The target was the Activator of Hsp90 ATPase homologue 1/2-like C-terminal domain-containing protein from Mycobacteriaceae.

Target sequence: MMFRRASNRTLSKSIRLAAPPARVWELITTVASITEWYDAWDAVESAGDEERLQVGTSFRLIRHRVGHDDIALCRVISVEAPRRLCWLQYAENLPTMSVEFDLVHLTEETTLLNHTRTWVEPQPLS

Starting minibinder sequence: QDYFIEDFDEPGEIVEVVDEKDKVIGNAAFDFKDASGKQKHFVQIYDEKGKLKHDLTIIYDPKTNLLTVNGVTMTPEEFLKLIR

Co-folded model of the target and the binder:
């Protein structure tokens, strides 16, 4: 078994938040609060009793659909307080991706949240 | 054929995990490489249907050529049997 580099695809979005950086950091690193700001998902379920995200924290993100749920399995791989949070996100039939959040201090009362998703680019079949 | 041939130092980079036949069996991401050269990776391995089969934290020690897989130390050969 070996690791092999491959072309990554990256999608980034930035959101300005009317909150101080410390408040935003608390919000994004609090497990129970994830669905308050991460609106693609309806619920969060943690495997453990951890209140705050740490390297190795596992949790599930759940999107409710008619007749089924979409489920993503997440494992935190980096926490660089108070600026950077990254986790791996796996969902069935989708490539594993890294999900990264970076906080930029704009003012004492506003924060720029950068959201970056990265995955292995599928190679075209010729 | 080296077991770990890539040195990761960029958070967010995703690589492919391949078997001895160059079949993609999963993805991996970097956590850190410490001063002793130990490497910590987060590794996900899929079954033939694309379902997540293993979700592993692996620490590789190049001085001993041993792996610590979710806290359990083993040889690379033992690890390959585990994930087969």
């Amino acid at each position: 078994m070996m690791f092999r580099r491959a072309s990554n695809r990256t999608l980034s979005k930035s959101i300005r938040l009317a909150a101080p950086p410390a408040r935003v950091w608390e919000l994004i690193t609090t497990v129970a609060s994830i669905t308050e700001w991460y609106d693609a998902w309806d619920a969060v379920e943690s495997a453990g009793d951890e209140e705050r995200l740490q390297v190795g924290t596992s949790f599930r993100l759940i999107r409710h659909r008619v007749g089924h749920d979409d489920i993503a399995l997440c494992r935190v791989i980096s926490v660089e307080a108070p600026r950077r949070l990254c986790w791996l996100q796996y969902a069935e039939n989708l490539p594993t991706m890294s999900v990264e959040f970076d906080l930029v201090h704009l003012t004492e009362e506003t924060t720029l949240l950068n959201h970056t998703r990265t995955w292995v680019e599928p190679q075209p079949l010729s | 054929q080296d077991y770990f041939i890539e040195d990761f130092d960029e958070p967010g980079e995703i690589v492919e995990v391949v078997d001895e036949k160059d079949k993609v069996i999963g993805n991996a991401a970097f956590d850190f490489k410490d001063a002793s050269g130990k490497q910590k990776h987060f590794v996900q391995i899929y079954d033939e249907k694309g379902k997540l089969k293993h979700d592993l934290t692996i620490i590789y020690d190049p001085k001993t050529n041993l792996l610590t897989v979710n806290g359990v130390t083993m040889t690379p050969e033992e690890f390959l049997k585990l994930i087969r």

All structures and outcomes reported here were predicted computationally, and none was verified by measurement.

The first design made the binder substitutions Y3->R and N27->L. Y3, in a loop, had rested against target M1, and N27, in strand 2, against target T96. Of the two, the starting design and the variant, the better predicted binder was the starting design, which remained the incumbent. The variant could not be placed reliably on the target, so no contacts explained the loss.

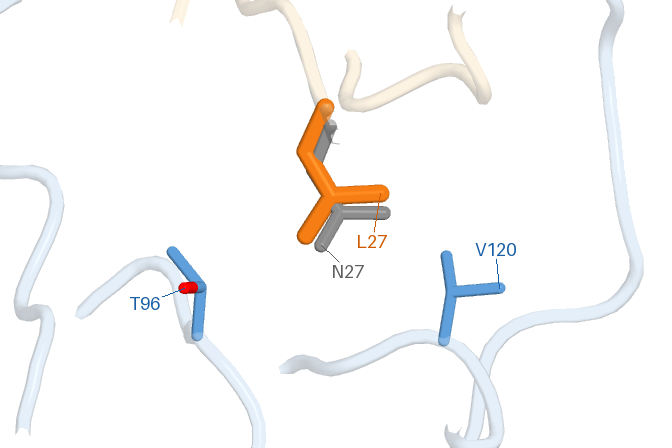
N27->L beside target T96 and V120, with the old side chain in gray, the new one in orange and target residues in blue. Dashes in these pictures mark polar contacts in a single prediction; some don't hold up in repeat predictions, and the text doesn't count them.

The second design combined I14->Y and L52->Y. In strand 1, I14 had packed against target M97, S98 and V120, with a backbone hydrogen bond to N8; loop residue L52 had contacted target Y90. Introducing the pair sharply decreased predicted affinity. No dependable binding mode emerged, possibly because an aromatic ring was too bulky at one or both sites.

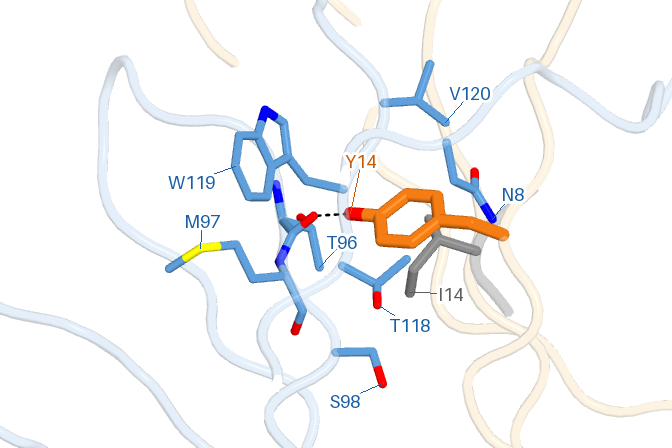
I14->Y among target N8, M97, S98 and V120.

Next came D22->Y, at a loop position that had grazed target R4, and A28->M, where strand 2 met target F3. With both in place, the binder was predicted to underperform the incumbent by a wide margin. Its placement was uncertain. Methionine may have crowded target F3, although its effect was not isolated.

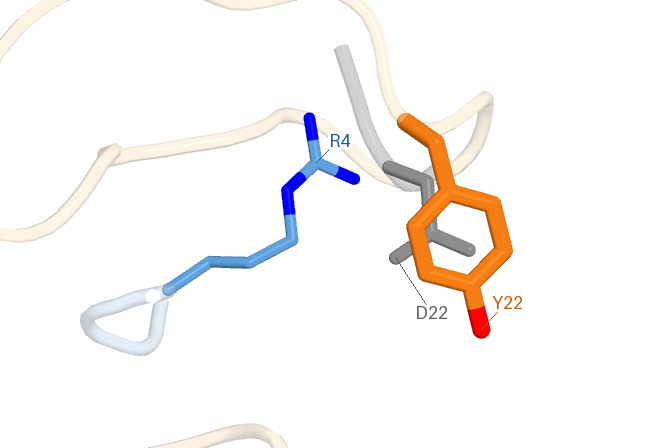
D22->Y near target R4, with the variant laid onto the incumbent's pose.

The fourth design paired V15->L with L80->A. V15, in strand 1, had lain against target F3 and R5, and L80, in the helix, against target M1. Once these substitutions were made, the binder was expected to grip about as tightly as the incumbent, which was retained. L15 additionally reached target R4 and binder T57 gained a hydrogen bond to target R75, while A80 made no lasting contact. Gains and losses may have cancelled.

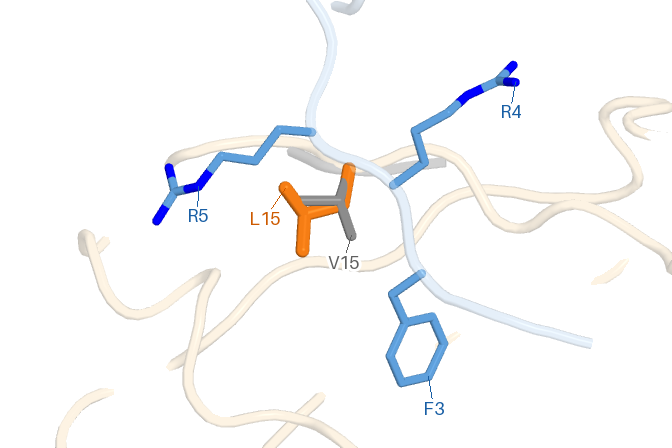
V15->L beside target F3, R4 and R5.

I14->P and V18->L both altered strand 1. I14 had bonded to target N8, while V18 had paired backbones with target M2 and touched R4. Between incumbent and variant, the incumbent was by far the better predicted binder. The variant had no reliable pose. Proline lacks an amide hydrogen and restricts the backbone, so it plausibly disrupted the strand.

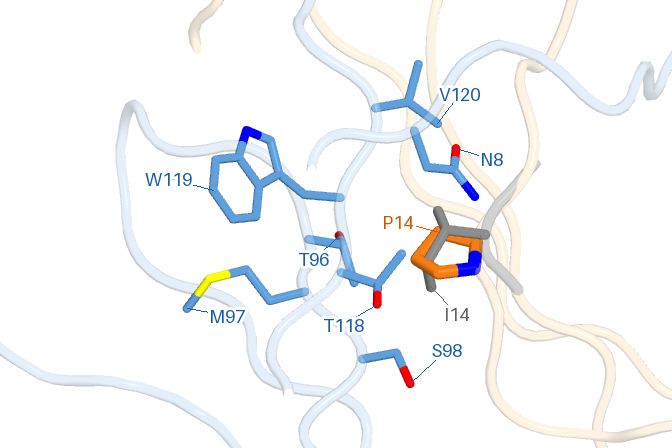
I14->P among target N8, M97, S98 and V120.

V15->L returned alongside E16->D. In strand 1, E16 had held target R4 by both backbone pairing and a salt bridge, and had packed against target A6 and V120. Introducing these substitutions greatly decreased computed affinity, and the complex was poorly defined. Because L15 had been tolerated earlier, aspartate was the likelier cause: it kept the charge but shortened the side chain's reach.

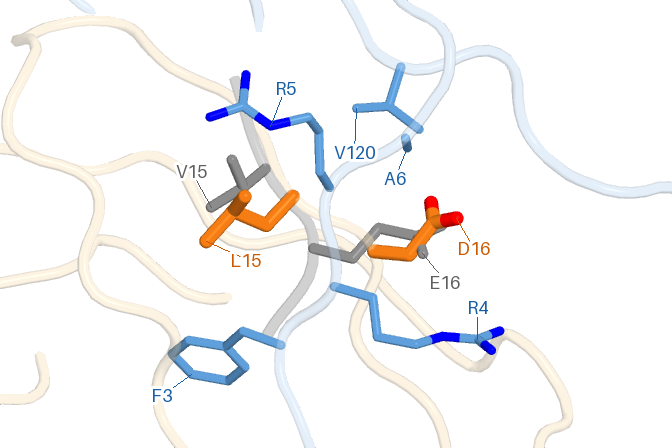
E16->D and V15->L beside target F3, R4, R5, A6 and V120.

V15->D alone put a charge where valine had met target F3 and R5. With it in place, the binder roughly matched the incumbent in the predictions, and the substitution was not kept. D15 left target F3, touched R4 and formed a salt bridge with R5. Binder D9 also paired with target R5, and binder N27 hydrogen-bonded to target T96. Polar gains apparently offset the lost hydrophobic contact.

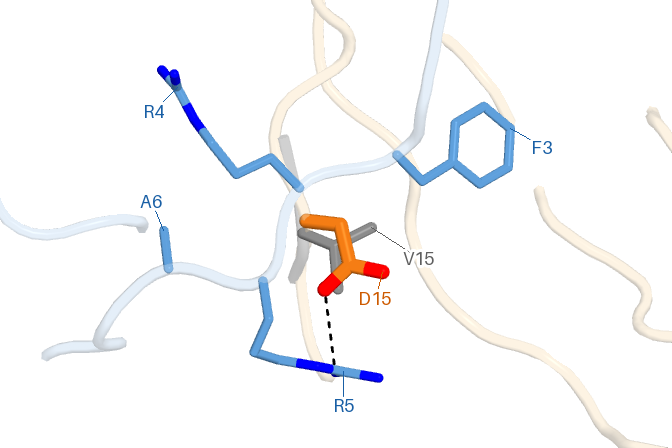
V15->D beside target F3, R4, R5 and A6.

The eighth design carried Q44->A and G50->N. Q44, in strand 3, had hydrogen-bonded to target T96, and the loop backbone at G50 to target Y90. Once both were made, the modelled grip was about as tight as before, and the incumbent stayed. Both bonds disappeared; A44 packed against target Y90, and N50 only brushed target N93. Other contacts with target Y90 and R4 were lost, perhaps balanced by new ones with F3 and R75.

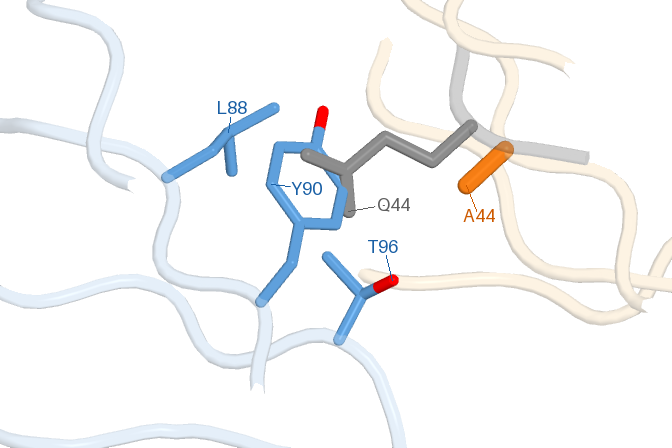
Q44->A near target L88, Y90 and T96.

I5->S and L52->V changed two loops. I5 had scarcely reached target F3, whereas L52 had engaged target Y90 through packing and a backbone hydrogen bond. Of the two designs, the incumbent was the better predicted binder. The variant's contacts could not be assigned, but the shorter valine may have covered target Y90 less well.

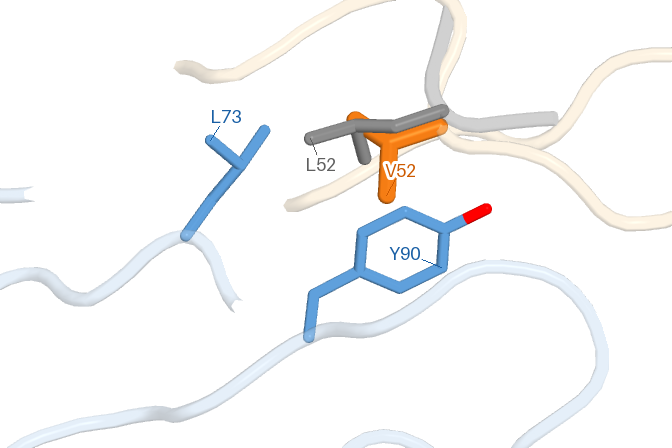
L52->V near target L73 and Y90, with the variant superimposed on the incumbent's pose.

The tenth design joined N27->D, at the contact with target T96, to F42->P, where strand 3 had leaned on target R75 and I77. Introducing them decreased predicted affinity and left no trustworthy pose. Proline may have distorted strand 3, although a cost from the new charge could not be excluded.

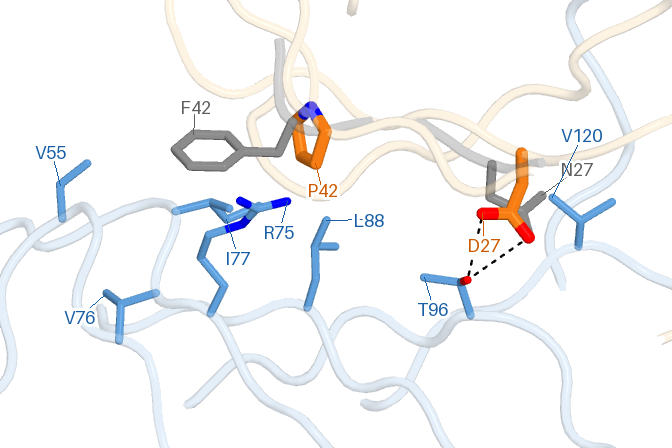
F42->P and N27->D with target R75, I77, L88 and T96.

A29->R lengthened a small strand 2 side chain that had touched target L88. With it in place, the binder was predicted to outperform the incumbent, and replaced it. R29 lay along target I77 and L88 and hydrogen-bonded to S98. Elsewhere, binder N27 gained a bond to the backbone of target T96, while binder G12 lost its bond to target S98 and packing on target M1 thinned. Arginine probably suited the site because its aliphatic stem covered hydrophobic surface while its tip reached a polar partner.

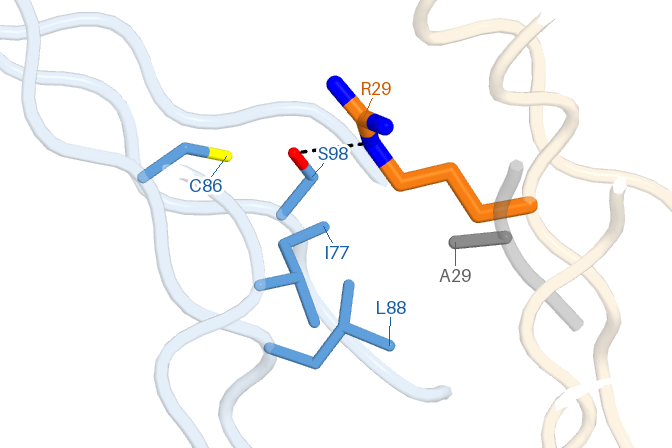
A29->R among target I77, C86, L88 and S98.

On this new background, I14->P was combined with D22->G. I14 had bonded to target N8 and packed against S98, T118 and V120; binder D22 had only skimmed target R4. Once these were made, the binder was expected to grip far more loosely than the incumbent. No settled pose was found. Proline at position 14 had now accompanied large losses with different partners, making it the probable cause.

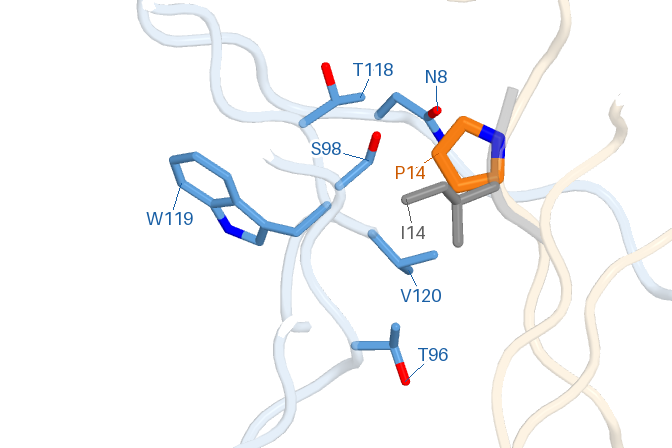
I14->P near target N8, S98, T118 and V120, with the variant laid onto the incumbent's pose.

V43->F enlarged a strand 3 residue that had sat against target F3. Of the incumbent and this variant, the much better predicted binder was the incumbent. The variant could not be positioned with confidence. Binder V15 and A28 had also bordered target F3 at the start, so an extra ring likely overfilled a snug site.

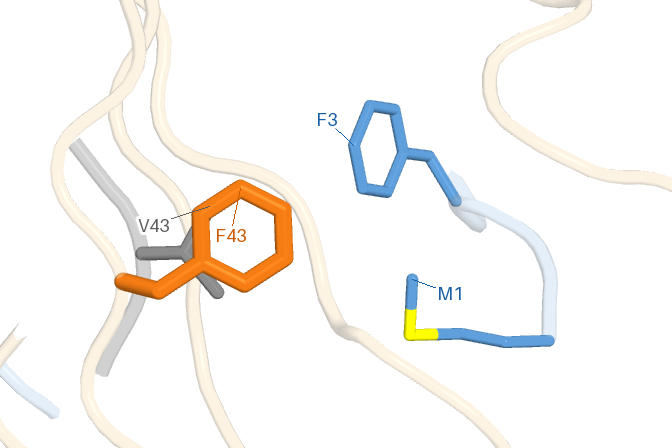
V43->F beside target M1 and F3.

F42->H and Y46->K also fell in strand 3. F42 had covered target I77 and L88, while Y46 had packed against target Y90 and hydrogen-bonded to T96. Introducing the pair increased predicted affinity, and both were carried forward. H42 kept the same packing partners. K46 stayed against target Y90 but bonded to the backbone of L94 instead of T96. Binder L52 regained its backbone bond to target Y90 and left L73. The flexible lysine may have fitted this target loop better, but neither substitution was tested alone.

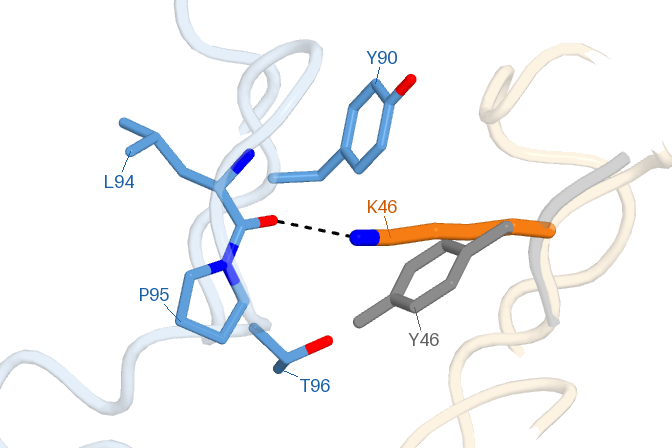
Y46->K beside target Y90, L94, P95 and T96.

The fifteenth design combined E16->A with L56->R. E16 had formed the salt bridge with target R4, and the backbone of L56, in strand 4, had bonded to target R75. With both in place, the binder fell far short of the incumbent in predicted binding, and its pose was unresolved. Losing the glutamate was a plausible cause, consistent with E16->D, although the new arginine might also have repelled target R75.

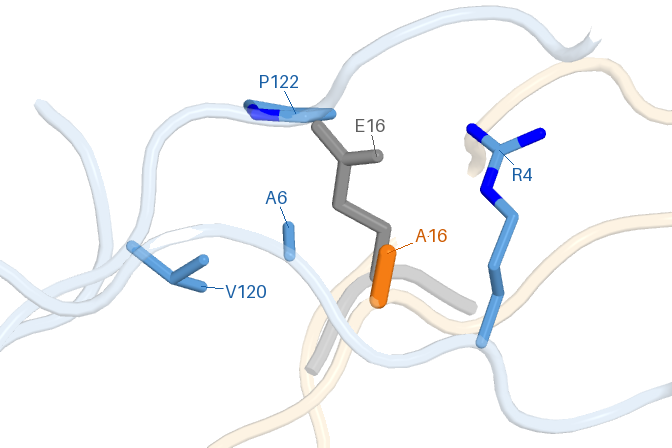
E16->A near target R4, A6, V120 and P122.

E13->A was then paired with G50->N. In strand 1, E13 had formed a salt bridge with target R5, and the G50 backbone had bonded to target Y90. Once both were made, the binder was expected to grip more tightly, and it became the incumbent. A13 merely grazed target N8. N50 kept the backbone bond and added a hydrogen bond to target N93, while binder L52 traded its bond to target Y90 for packing on L73. The bond to target N93 may have helped, but G50->N had brought no gain alongside Q44->A, so the benefit could have depended on context or come from A13.

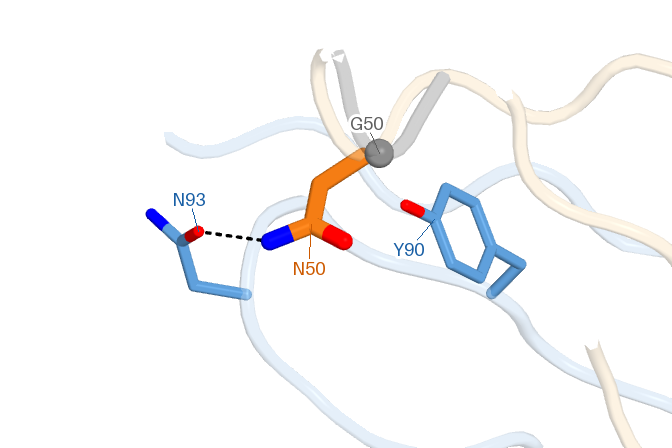
G50->N beside target Y90 and N93.

F32->S replaced a strand 2 residue that had no persistent contact with the target. Of the incumbent and the variant, neither was clearly the better predicted binder, so the incumbent stood. S32 likewise stayed off the interface, which probably explained the tolerance, although binder F8 and I14 lost contact with target F3 and S98, respectively.

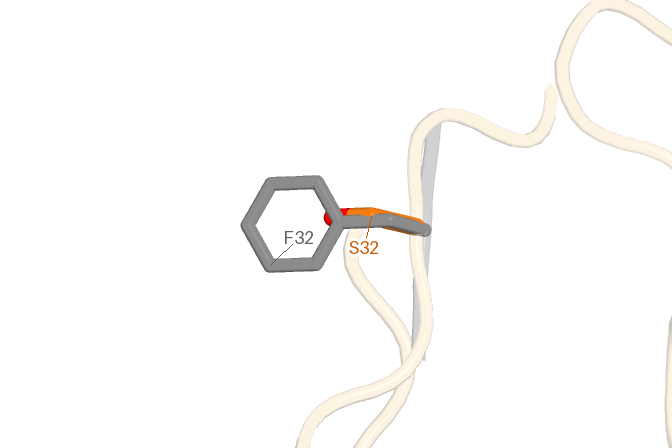
F32->S, with no target residue close enough to be drawn.

The best design overall carried E13->A, A29->R, F42->H, Y46->K and G50->N. It was predicted to bind far better than the starting design, with a confidently modelled interface.

Final sequence: QDYFIEDFDEPGAIVEVVDEKDKVIGNARFDFKDASGKQKHHVQIKDEKNKLKHDLTIIYDPKTNLLTVNGVTMTPEEFLKLIR

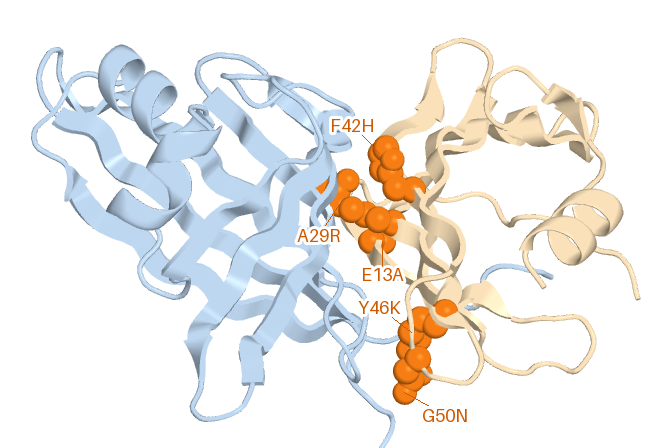
The final complex, with the target in pale blue, the binder in pale orange and side chains that differ from the start as orange spheres.

Taken together, the predictions favored a binder whose first strand paired with the target's N-terminal segment, with isoleucine at 14, a full-length glutamate at 16 facing target R4, and the backbone at 18 bonded to target M2. They favored compact hydrophobic residues around target F3, at binder position 43 and probably 28. Across the target's strands, the clearest gain came from arginine at 29, spanning target I77 and L88 to reach S98. Histidine at 42 with lysine at 46, and asparagine at 50 with alanine at 13, were favored as pairs, with positions 46, 50 and 52 engaging target Y90. Binder positions 15, 32 and 80 tolerated the changes tried. The predictions disfavored added bulk beside target F3 and, on the evidence of paired substitutions, proline in the interface strands, a shorter side chain at 16, and the replacements tried for binder I14, N27 and L52.